# A minibinder against a fish B30.2/SPRY domain

The target was a B30.2/SPRY domain-containing protein from ray-finned fish (Actinopterygii). Its binding site consisted mostly of strands and loops, with hydrophobic side chains bordered by charged ones. No binding measurements entered this work, and every structure and outcome is a computed prediction.

Target sequence: NMSVLMCFPATAERENRKKAELQSVQQFAVDVTLDTDTAHPALILSDDGEQVRCSDVRKKLPDSPKRFNSCVNVLGKQSFSSGRFYFEVQVKGKTAWTVGVAKKSIDRKGNITLSPEDGFWTVWLRNGDEYMANDHHPVRLFLNQHPRKVGVFVDYEEGLVSFYDVEAADHLYNLHLAVVTLQKH

Starting binder, 69 residues: ELKVFLEVPNKGSPKLMLQGILDQIFKEDTEENKKIKEEILKDFEKFMKENPELFKKYTPDTAPLTVKR

Backbone model:
């Protein structure tokens, strides 16, 4: 076993550690359904609330304080106020998307800046290959491959929102809920 | 309290982009504003049909996002 013994143990250990981290956060998986009452009028949700796509037709819907009216956004029905939770989003085939979490209290109308200061913690893709995290300043992400499924993990006690490429078991980025921590004063 | 948040852009739909811009400009939901927006969108659709080469690069991005546990 002397011919290749020095090359594989470190690589295998790194891969095992990545998979263990992903499996650990996946234990906190929660059910998510998308809230049609918040969905921008151009969005079409599946009957089970698990899929959303953008059509080229804007529905004529009654005005509502809950509904996004400019940016093509939607929220999940479930709210989380403590602890740890995890969900995944299949993004395969799209050339643009934004995935993450937002405060329930965020502004639904007009142009929305997707920053932690405004209550958003997100990673996004534009133009098929531009991956960014919406930190205090947008940060370009240079990924080894195009994610097909993005995992999102929130740990309230640590104040973290973590993003993963699920199929590669790669950690993509961490964002901080520091504003929530300061509110306790 | 946090909620799942998704943005689902469709860059291949210039009509949808224009409709969003018009809604920002004509914020009040009056019958006059509705008629103005409808006329602008109708004229834009005609323009797109008469000038298809200008819009070839805007292929609709209609693939879904799917949320899983």
């Amino acid at each position: 076993n002397m011919s290749v013994l020095m090359c594989f143990p470190a690589t295998a250990e790194r891969e095992n550690r990545k998979k263990a981290e992903l499996q650990s956060v996946q234990q906190f998986a929660v059910d998510v359904t998308l809230d049609t009452d918040t969905a921008h009028p151009a969005l079409i949700l599946s009957d089970d609330g698990e899929q959303v796509r953008c059509s080229d037709v804007r529905k004529k819907l009654p005005d509502s304080p809950k509904r996004f009216n400019s940016c093509v956004n939607v929220l999940g029905k479930q709210s989380f106020s403590s602890g740890r939770f995890y969900f995944e989003v299949q993004v395969k085939g799209k050339t643009a998307w934004t995935v993450g979490v937002a405060k329930k209290s965020i502004d639904r109308k007009g142009n929305i800046t997707l920053s932690p200061e405004d209550g958003f913690w997100t990673v996004w893709l534009r133009n098929g290959d531009e991956y960014m995290a919406n930190d205090h300043h947008p940060v370009r992400l240079f990924l080894n491959q195009h994610p097909r499924k993005v995992g999102v993990f929130v740990d309230y006690e640590e104040g973290l929102v973590s993003f993963y490429d699920v199929e590669a078991a790669d950690h993509l980025y961490n964002l901080h809920l520091a504003v929530v921590t300061l509110q306790k004063h | 309290e946090l909620k799942v948040f998704l943005e689902v852009p469709n860059k291949g739909s210039p009509k949808l982009m224009l409709q969003g811009i018009l809604d920002q400009i004509f914020k009040e939901d009056t019958e006059e504003n509705k008629k103005i927006k409808e006329e602008i969108l109708k004229d834009f659709e005609k323009f797109m049909k008469e000038n298809p080469e200008l819009f070839k690069k805007y292929t609709p991005d209609t693939a879904p996002l799917t949320v899983k546990r």

The binder's first strand, residues 2 to 7, formed backbone hydrogen bonds with the target around Val74 and Gly100. Its second strand, residues 65 to 68, did likewise around target Val52 and Gln90. Each trial changed the baseline, meaning the best design so far.

## Trial 1

P9L, Q19Y and L65M together left the score about level, and the baseline stood. In the loop after the binder's first strand, Leu9 kept proline's contact with target Ala96, reached Arg126 and made a backbone hydrogen bond to Lys94. Binder Tyr19, in the first helix, lay against target Arg58 as glutamine had. Binder Met65 retained leucine's contacts with target Val89, Lys94 and Trp97 but lost Val91.

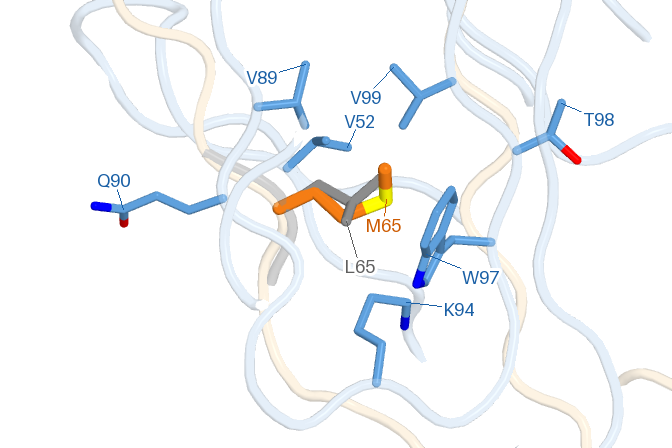
L65M near target Val89, Lys94 and Trp97, with the old side chain gray, the new one orange and target residues blue. Here and below, any dashes link polar atoms that lie close in one sampled model; the text goes by what most predictions agree on, which may be fewer bonds.

## Trial 2

F5L made no appreciable difference to predicted binding and was not kept. The smaller binder side chain gave up target Phe68, Thr98, Leu114 and Thr122, while still touching Asn73, Leu75, Val101, Ala102 and Phe120. Its backbone bond to target Gly100 survived, suggesting that the ring's extra reach was dispensable.

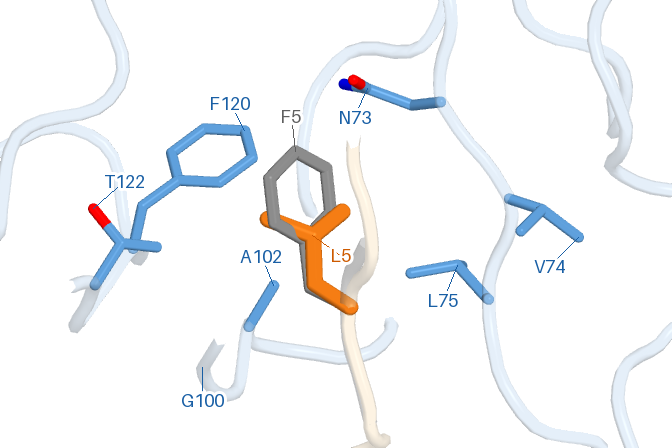
F5L beside target Asn73, Leu75, Phe120 and Thr122.

## Trial 3

With F5L, P9L and L16F, the design was superior by the score and became the baseline. Binder Leu5 sat as in trial 2, and Leu9 added target Val72 and Arg126 to its Ala96 contact. In the binder's first helix, Leu16 had touched only target Ala42, whereas Phe16 also reached His40, Cys54 and Asp56 through Arg58. The larger ring plausibly seated the helix better, although its contribution was not isolated.

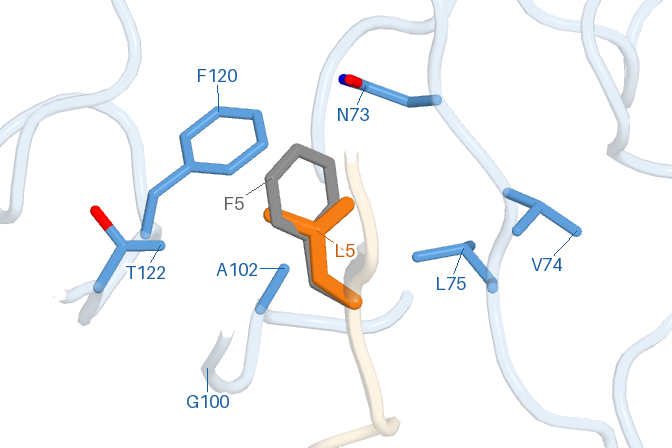
F5L among target Leu75, Gly100, Ala102 and Phe120.

## Trial 4

L5M, L6E and L9R were predicted to weaken binding greatly and were discarded. The complex could not be modelled reliably, so the new contacts were unknown. Binder Leu6 had rested against target Leu34, Val89 and Val99, a nonpolar setting where a charged glutamate would probably be costly. The other changes may also have contributed.

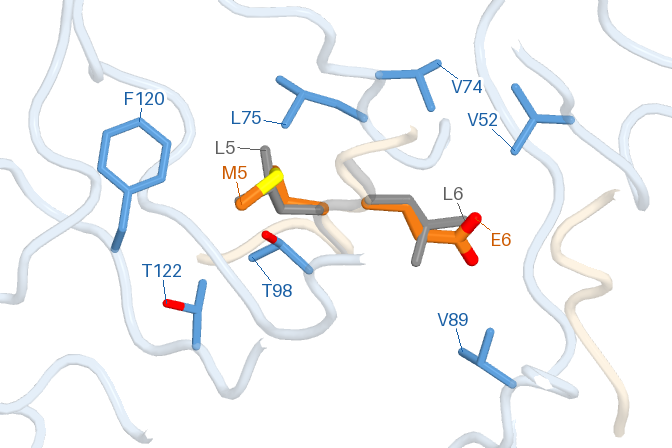
L5M and L6E near target Val74, Leu75, Val89 and Phe120.

## Trial 5

Q19E scored about the same as the baseline and was not adopted. Binder Glu19 kept glutamine's contact with target Arg58 and added a salt bridge. Such pairs often gain little at a surface, where water competes for both charges.

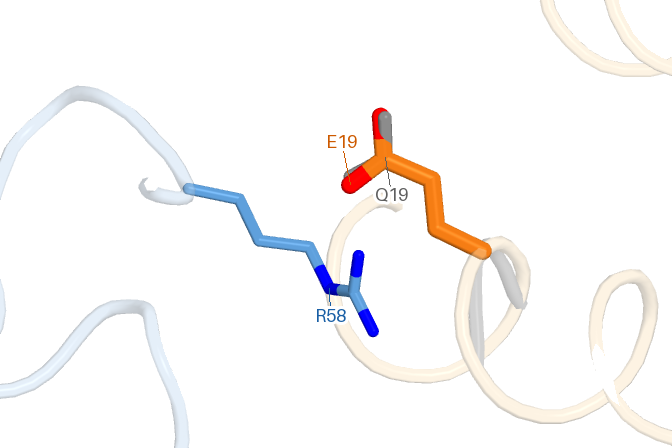
Q19E next to target Arg58.

## Trial 6

The combination of K3R, L5M and R69H was inferior by the score and was dropped. In the binder's first strand, Arg3 gained a salt bridge to target Asp35, but lost lysine's hydrogen bonds to Lys77 and Ser79 and approached the positively charged Arg108. Binder Met5 reproduced leucine's contacts. At the binder's C-terminus, His69 only grazed the target and lost arginine's salt bridge to Asp31. Positions 3 and 69 were therefore the likelier causes.

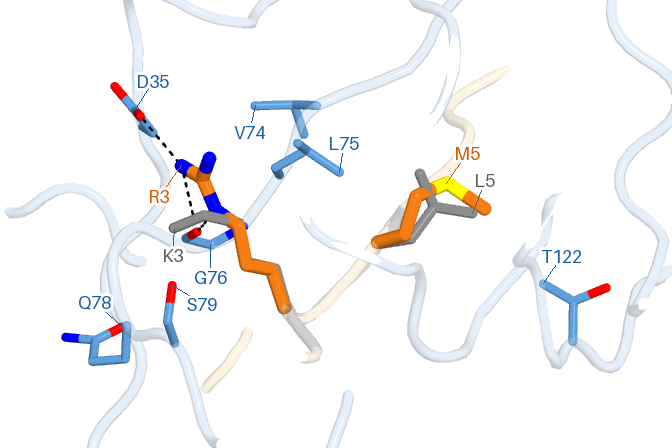
L5M and K3R with target Asp35, Leu75, Gly76 and Ser79.

## Trial 7

Predicted binding weakened with K56L, T59Q and V67W, so none was kept. Binder loop position 56 only brushed target Asn127 before and after, while Gln59 lost threonine's hydrogen bond to target Thr95. In the second strand, binder Val67 had nestled against target Val32 and Leu34 and bonded to the Glu50 backbone. Tryptophan lost all of this and merely skimmed target Gln51, suggesting it was too bulky.

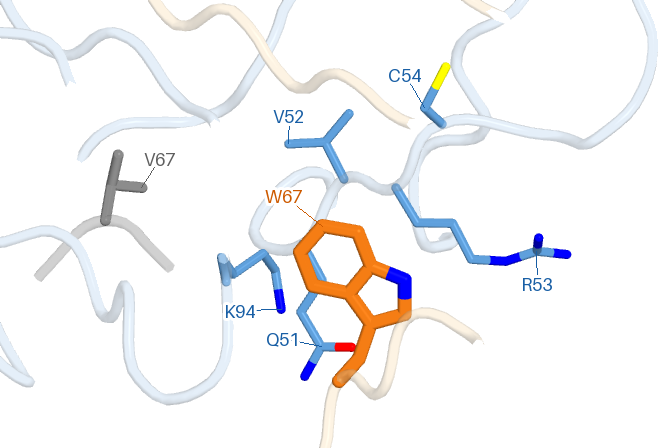
V67W near target Gln51 and Val52, with the old binder overlaid on the new pose.

## Trial 8

E1D, F16V and L65K produced a design far inferior by the score, and the baseline remained. At the binder's N-terminus, the shorter Asp1 lost the salt bridge to target Lys104. Binder Val16 touched only target Ala42, giving up the ring's wider coverage. Binder Lys65 made no lasting contact, forfeiting both the backbone bond to target Val52 and the packing against Val89 and Trp97. A charge probably suited that hydrophobic spot poorly, but any of these losses could have mattered.

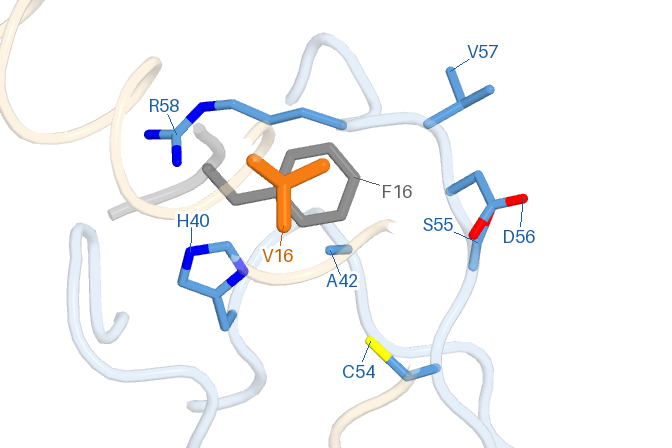
F16V with target His40, Ala42, Cys54 and Arg58.

## Trial 9

L5F, M17Q and L65M were predicted to weaken binding and were set aside. Binder Phe5 recovered its original contacts, and Met65 again lost target Val91. In the first helix, binder Met17 had touched target Ser70 and Val72, but the more polar glutamine held neither. The swaps at positions 5 and 65 had featured in neutral trials, which pointed toward M17Q without proving it responsible.

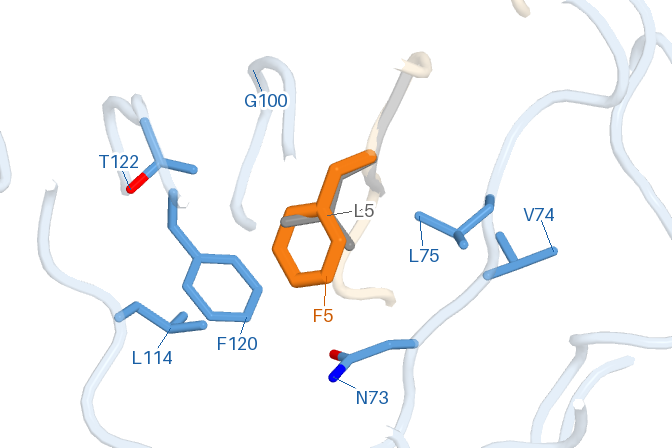
L5F among target Leu75, Leu114, Phe120 and Thr122.

## Trial 10

K3T alone was inferior by the score and was rejected. Binder Thr3 preserved the backbone pairing with target Ala102 and the bond to Gly76, but exchanged lysine's hydrogen bonds to Lys77 and Ser79 for one to the Gln78 backbone. Binder Asn10 also lost its bonds to target Cys54 and Ser55. As arginine had disturbed the same Lys77 and Ser79 bonds, lysine's length and amine tip seemed particularly suited to this target loop.

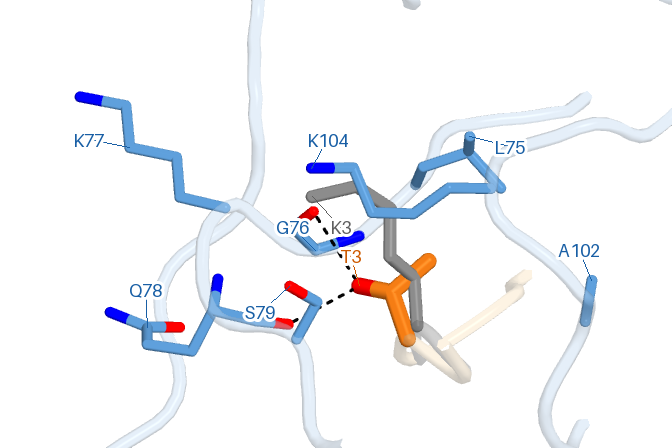
K3T beside target Gly76, Lys77, Gln78 and Ser79.

## Trial 11

Together, E1Q, L9F and F16R weakened predicted binding and were not carried forward. Uncharged binder Gln1 could not form the salt bridge to target Lys104. Binder Phe9 kept target Arg126 but lost Val72 and Ala96. Binder Arg16 replaced the ring's broad packing with a hydrogen bond to the target's Ser55 backbone, which probably compensated poorly.

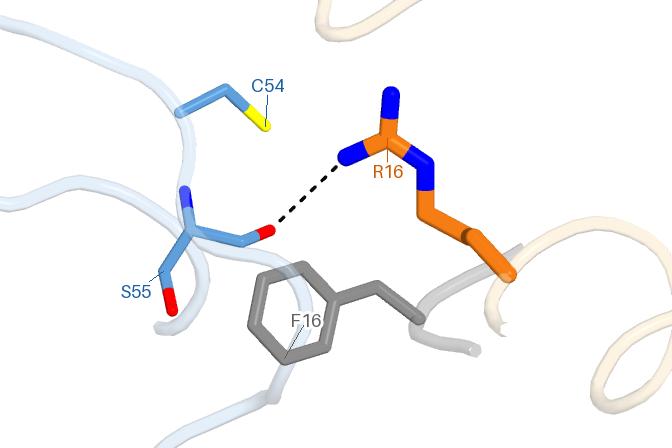
F16R near target Cys54 and Ser55, with the old binder overlaid on the new pose.

## Trial 12

K11P, Q19Y and L65M were predicted to strengthen binding and formed the new baseline. Binder Lys11 had made no lasting contact, whereas Pro11 rested against target Ala96 and may have stiffened the binder's loop. Binder Tyr19 and Met65 behaved as in trial 1. Nearby, binder Ser13 and Lys15 engaged target Asp56, although Asn10 lost its bonds to target Cys54 and Ser55. Proline was a plausible source of the gain, but it was never tested alone.

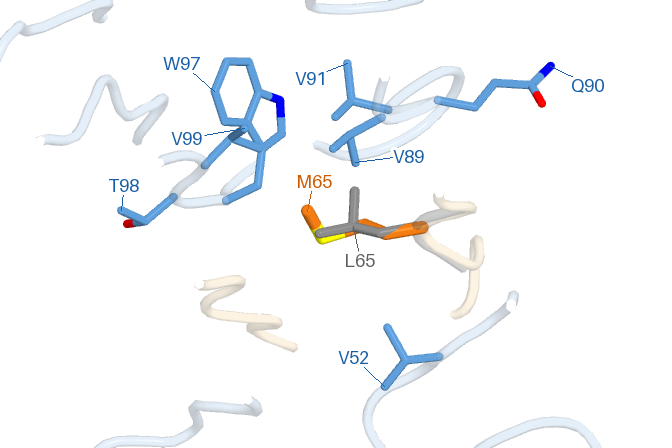
L65M with target Val52, Val89, Val91 and Trp97.

## Trial 13

A design carrying E7L, K68V and R69Y was inferior by the score, leaving the baseline in place. In the first strand, binder Leu7 kept its backbone pairing but lost glutamate's side-chain bond to target Thr98 and its salt bridge to Arg126. In the second, binder Val68 stayed paired with target Glu88 and added packing there and on Lys149. Binder Tyr69 lost the salt bridge to target Asp31. The extra packing apparently did not repay the lost polar contacts.

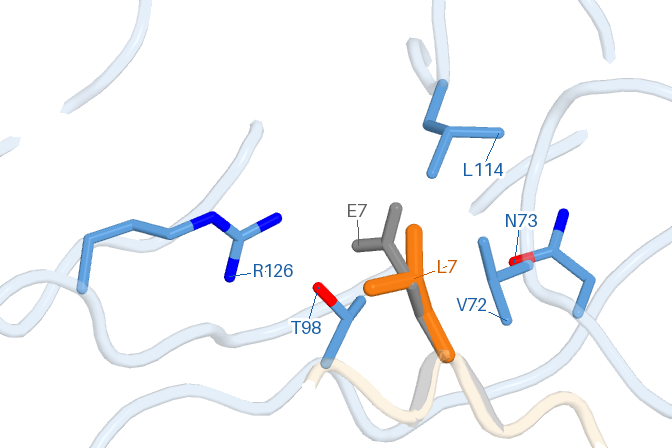
E7L near target Asn73, Thr98 and Arg126.

## Trial 14

L41I was superior by the score and entered the baseline. Neither side chain at this position in the binder's second helix made lasting contact with the target. Elsewhere, binder Lys15 gained a salt bridge to target Asp56, and binder Asp29 hydrogen-bonded to target Asn69. A shift in helix packing was possible, but the contacts did not establish a cause.

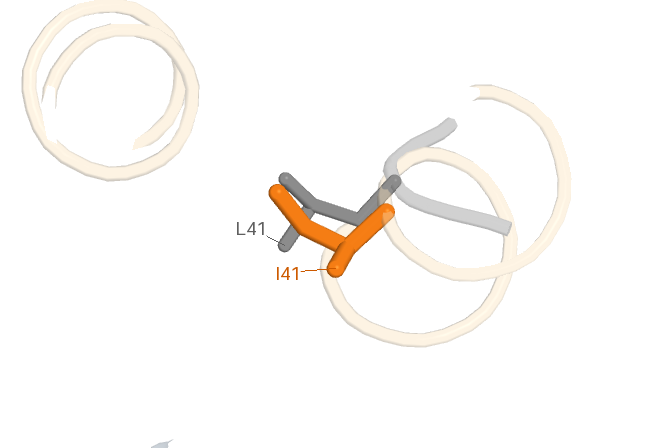
L41I, with no target residue close enough to be drawn.

## Trial 15

M65I left predicted binding essentially unchanged, and methionine stayed. Binder Ile65 kept the backbone bond to target Val52 and the contact with Lys94, but lost Val89 and Trp97. This suggested that strand pairing and hydrophobic character mattered more here than exact shape.

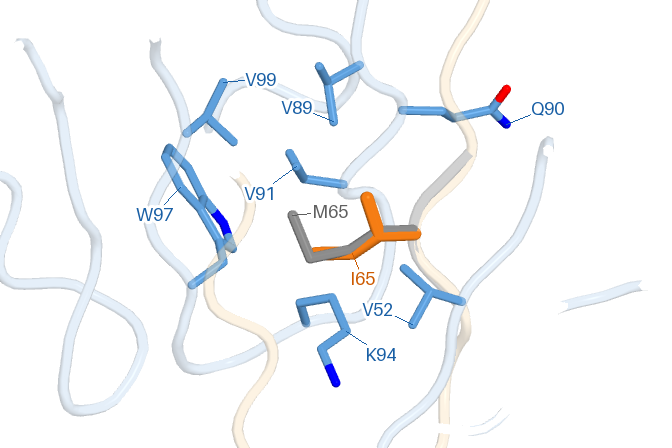
M65I among target Val52, Val89, Lys94 and Trp97.

## The final design

The best design came from trial 14 and carried F5L, P9L, K11P, L16F, Q19Y, L41I and L65M. It was far superior to the start by the score, and its interface was predicted with confidence.

Final binder: ELKVLLEVLNPGSPKFMLYGILDQIFKEDTEENKKIKEEIIKDFEKFMKENPELFKKYTPDTAPMTVKR

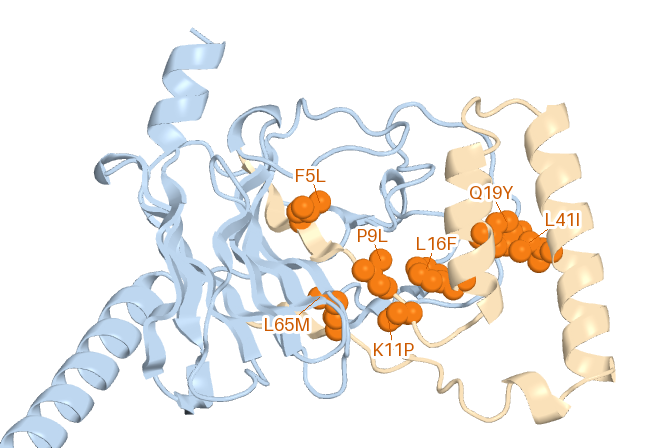
The final complex, with the target pale blue, the binder pale orange and side chains that differ from the start as orange spheres.

## What this target wants from a binder

The predictions favored two binder strands paired with the target's backbone and anchored by hydrophobic side chains at positions 2, 4, 5, 6, 65 and 67, though 2 and 4 were never varied. Position 5 accepted leucine or phenylalanine, and position 65 accepted leucine, methionine or isoleucine. Designs with a charge at 6 or 65, or tryptophan at 67, fared poorly, always alongside other changes.

Among polar positions, binder Lys3 had the most direct support, bonding to the target loop from Gly76 to Ser79. The predictions also favored keeping binder Glu1, Glu7 and Arg69 opposite target Lys104, Arg126 and Asp31, respectively, while an extra salt bridge from position 19 brought no clear gain.

Beyond the strands, the better designs had Leu9 and Pro11 against target Ala96, Phe16 against target Cys54, methionine retained at 17 and isoleucine at 41, away from the interface. Small or charged replacements for binder Phe16 appeared only in designs predicted to bind more weakly.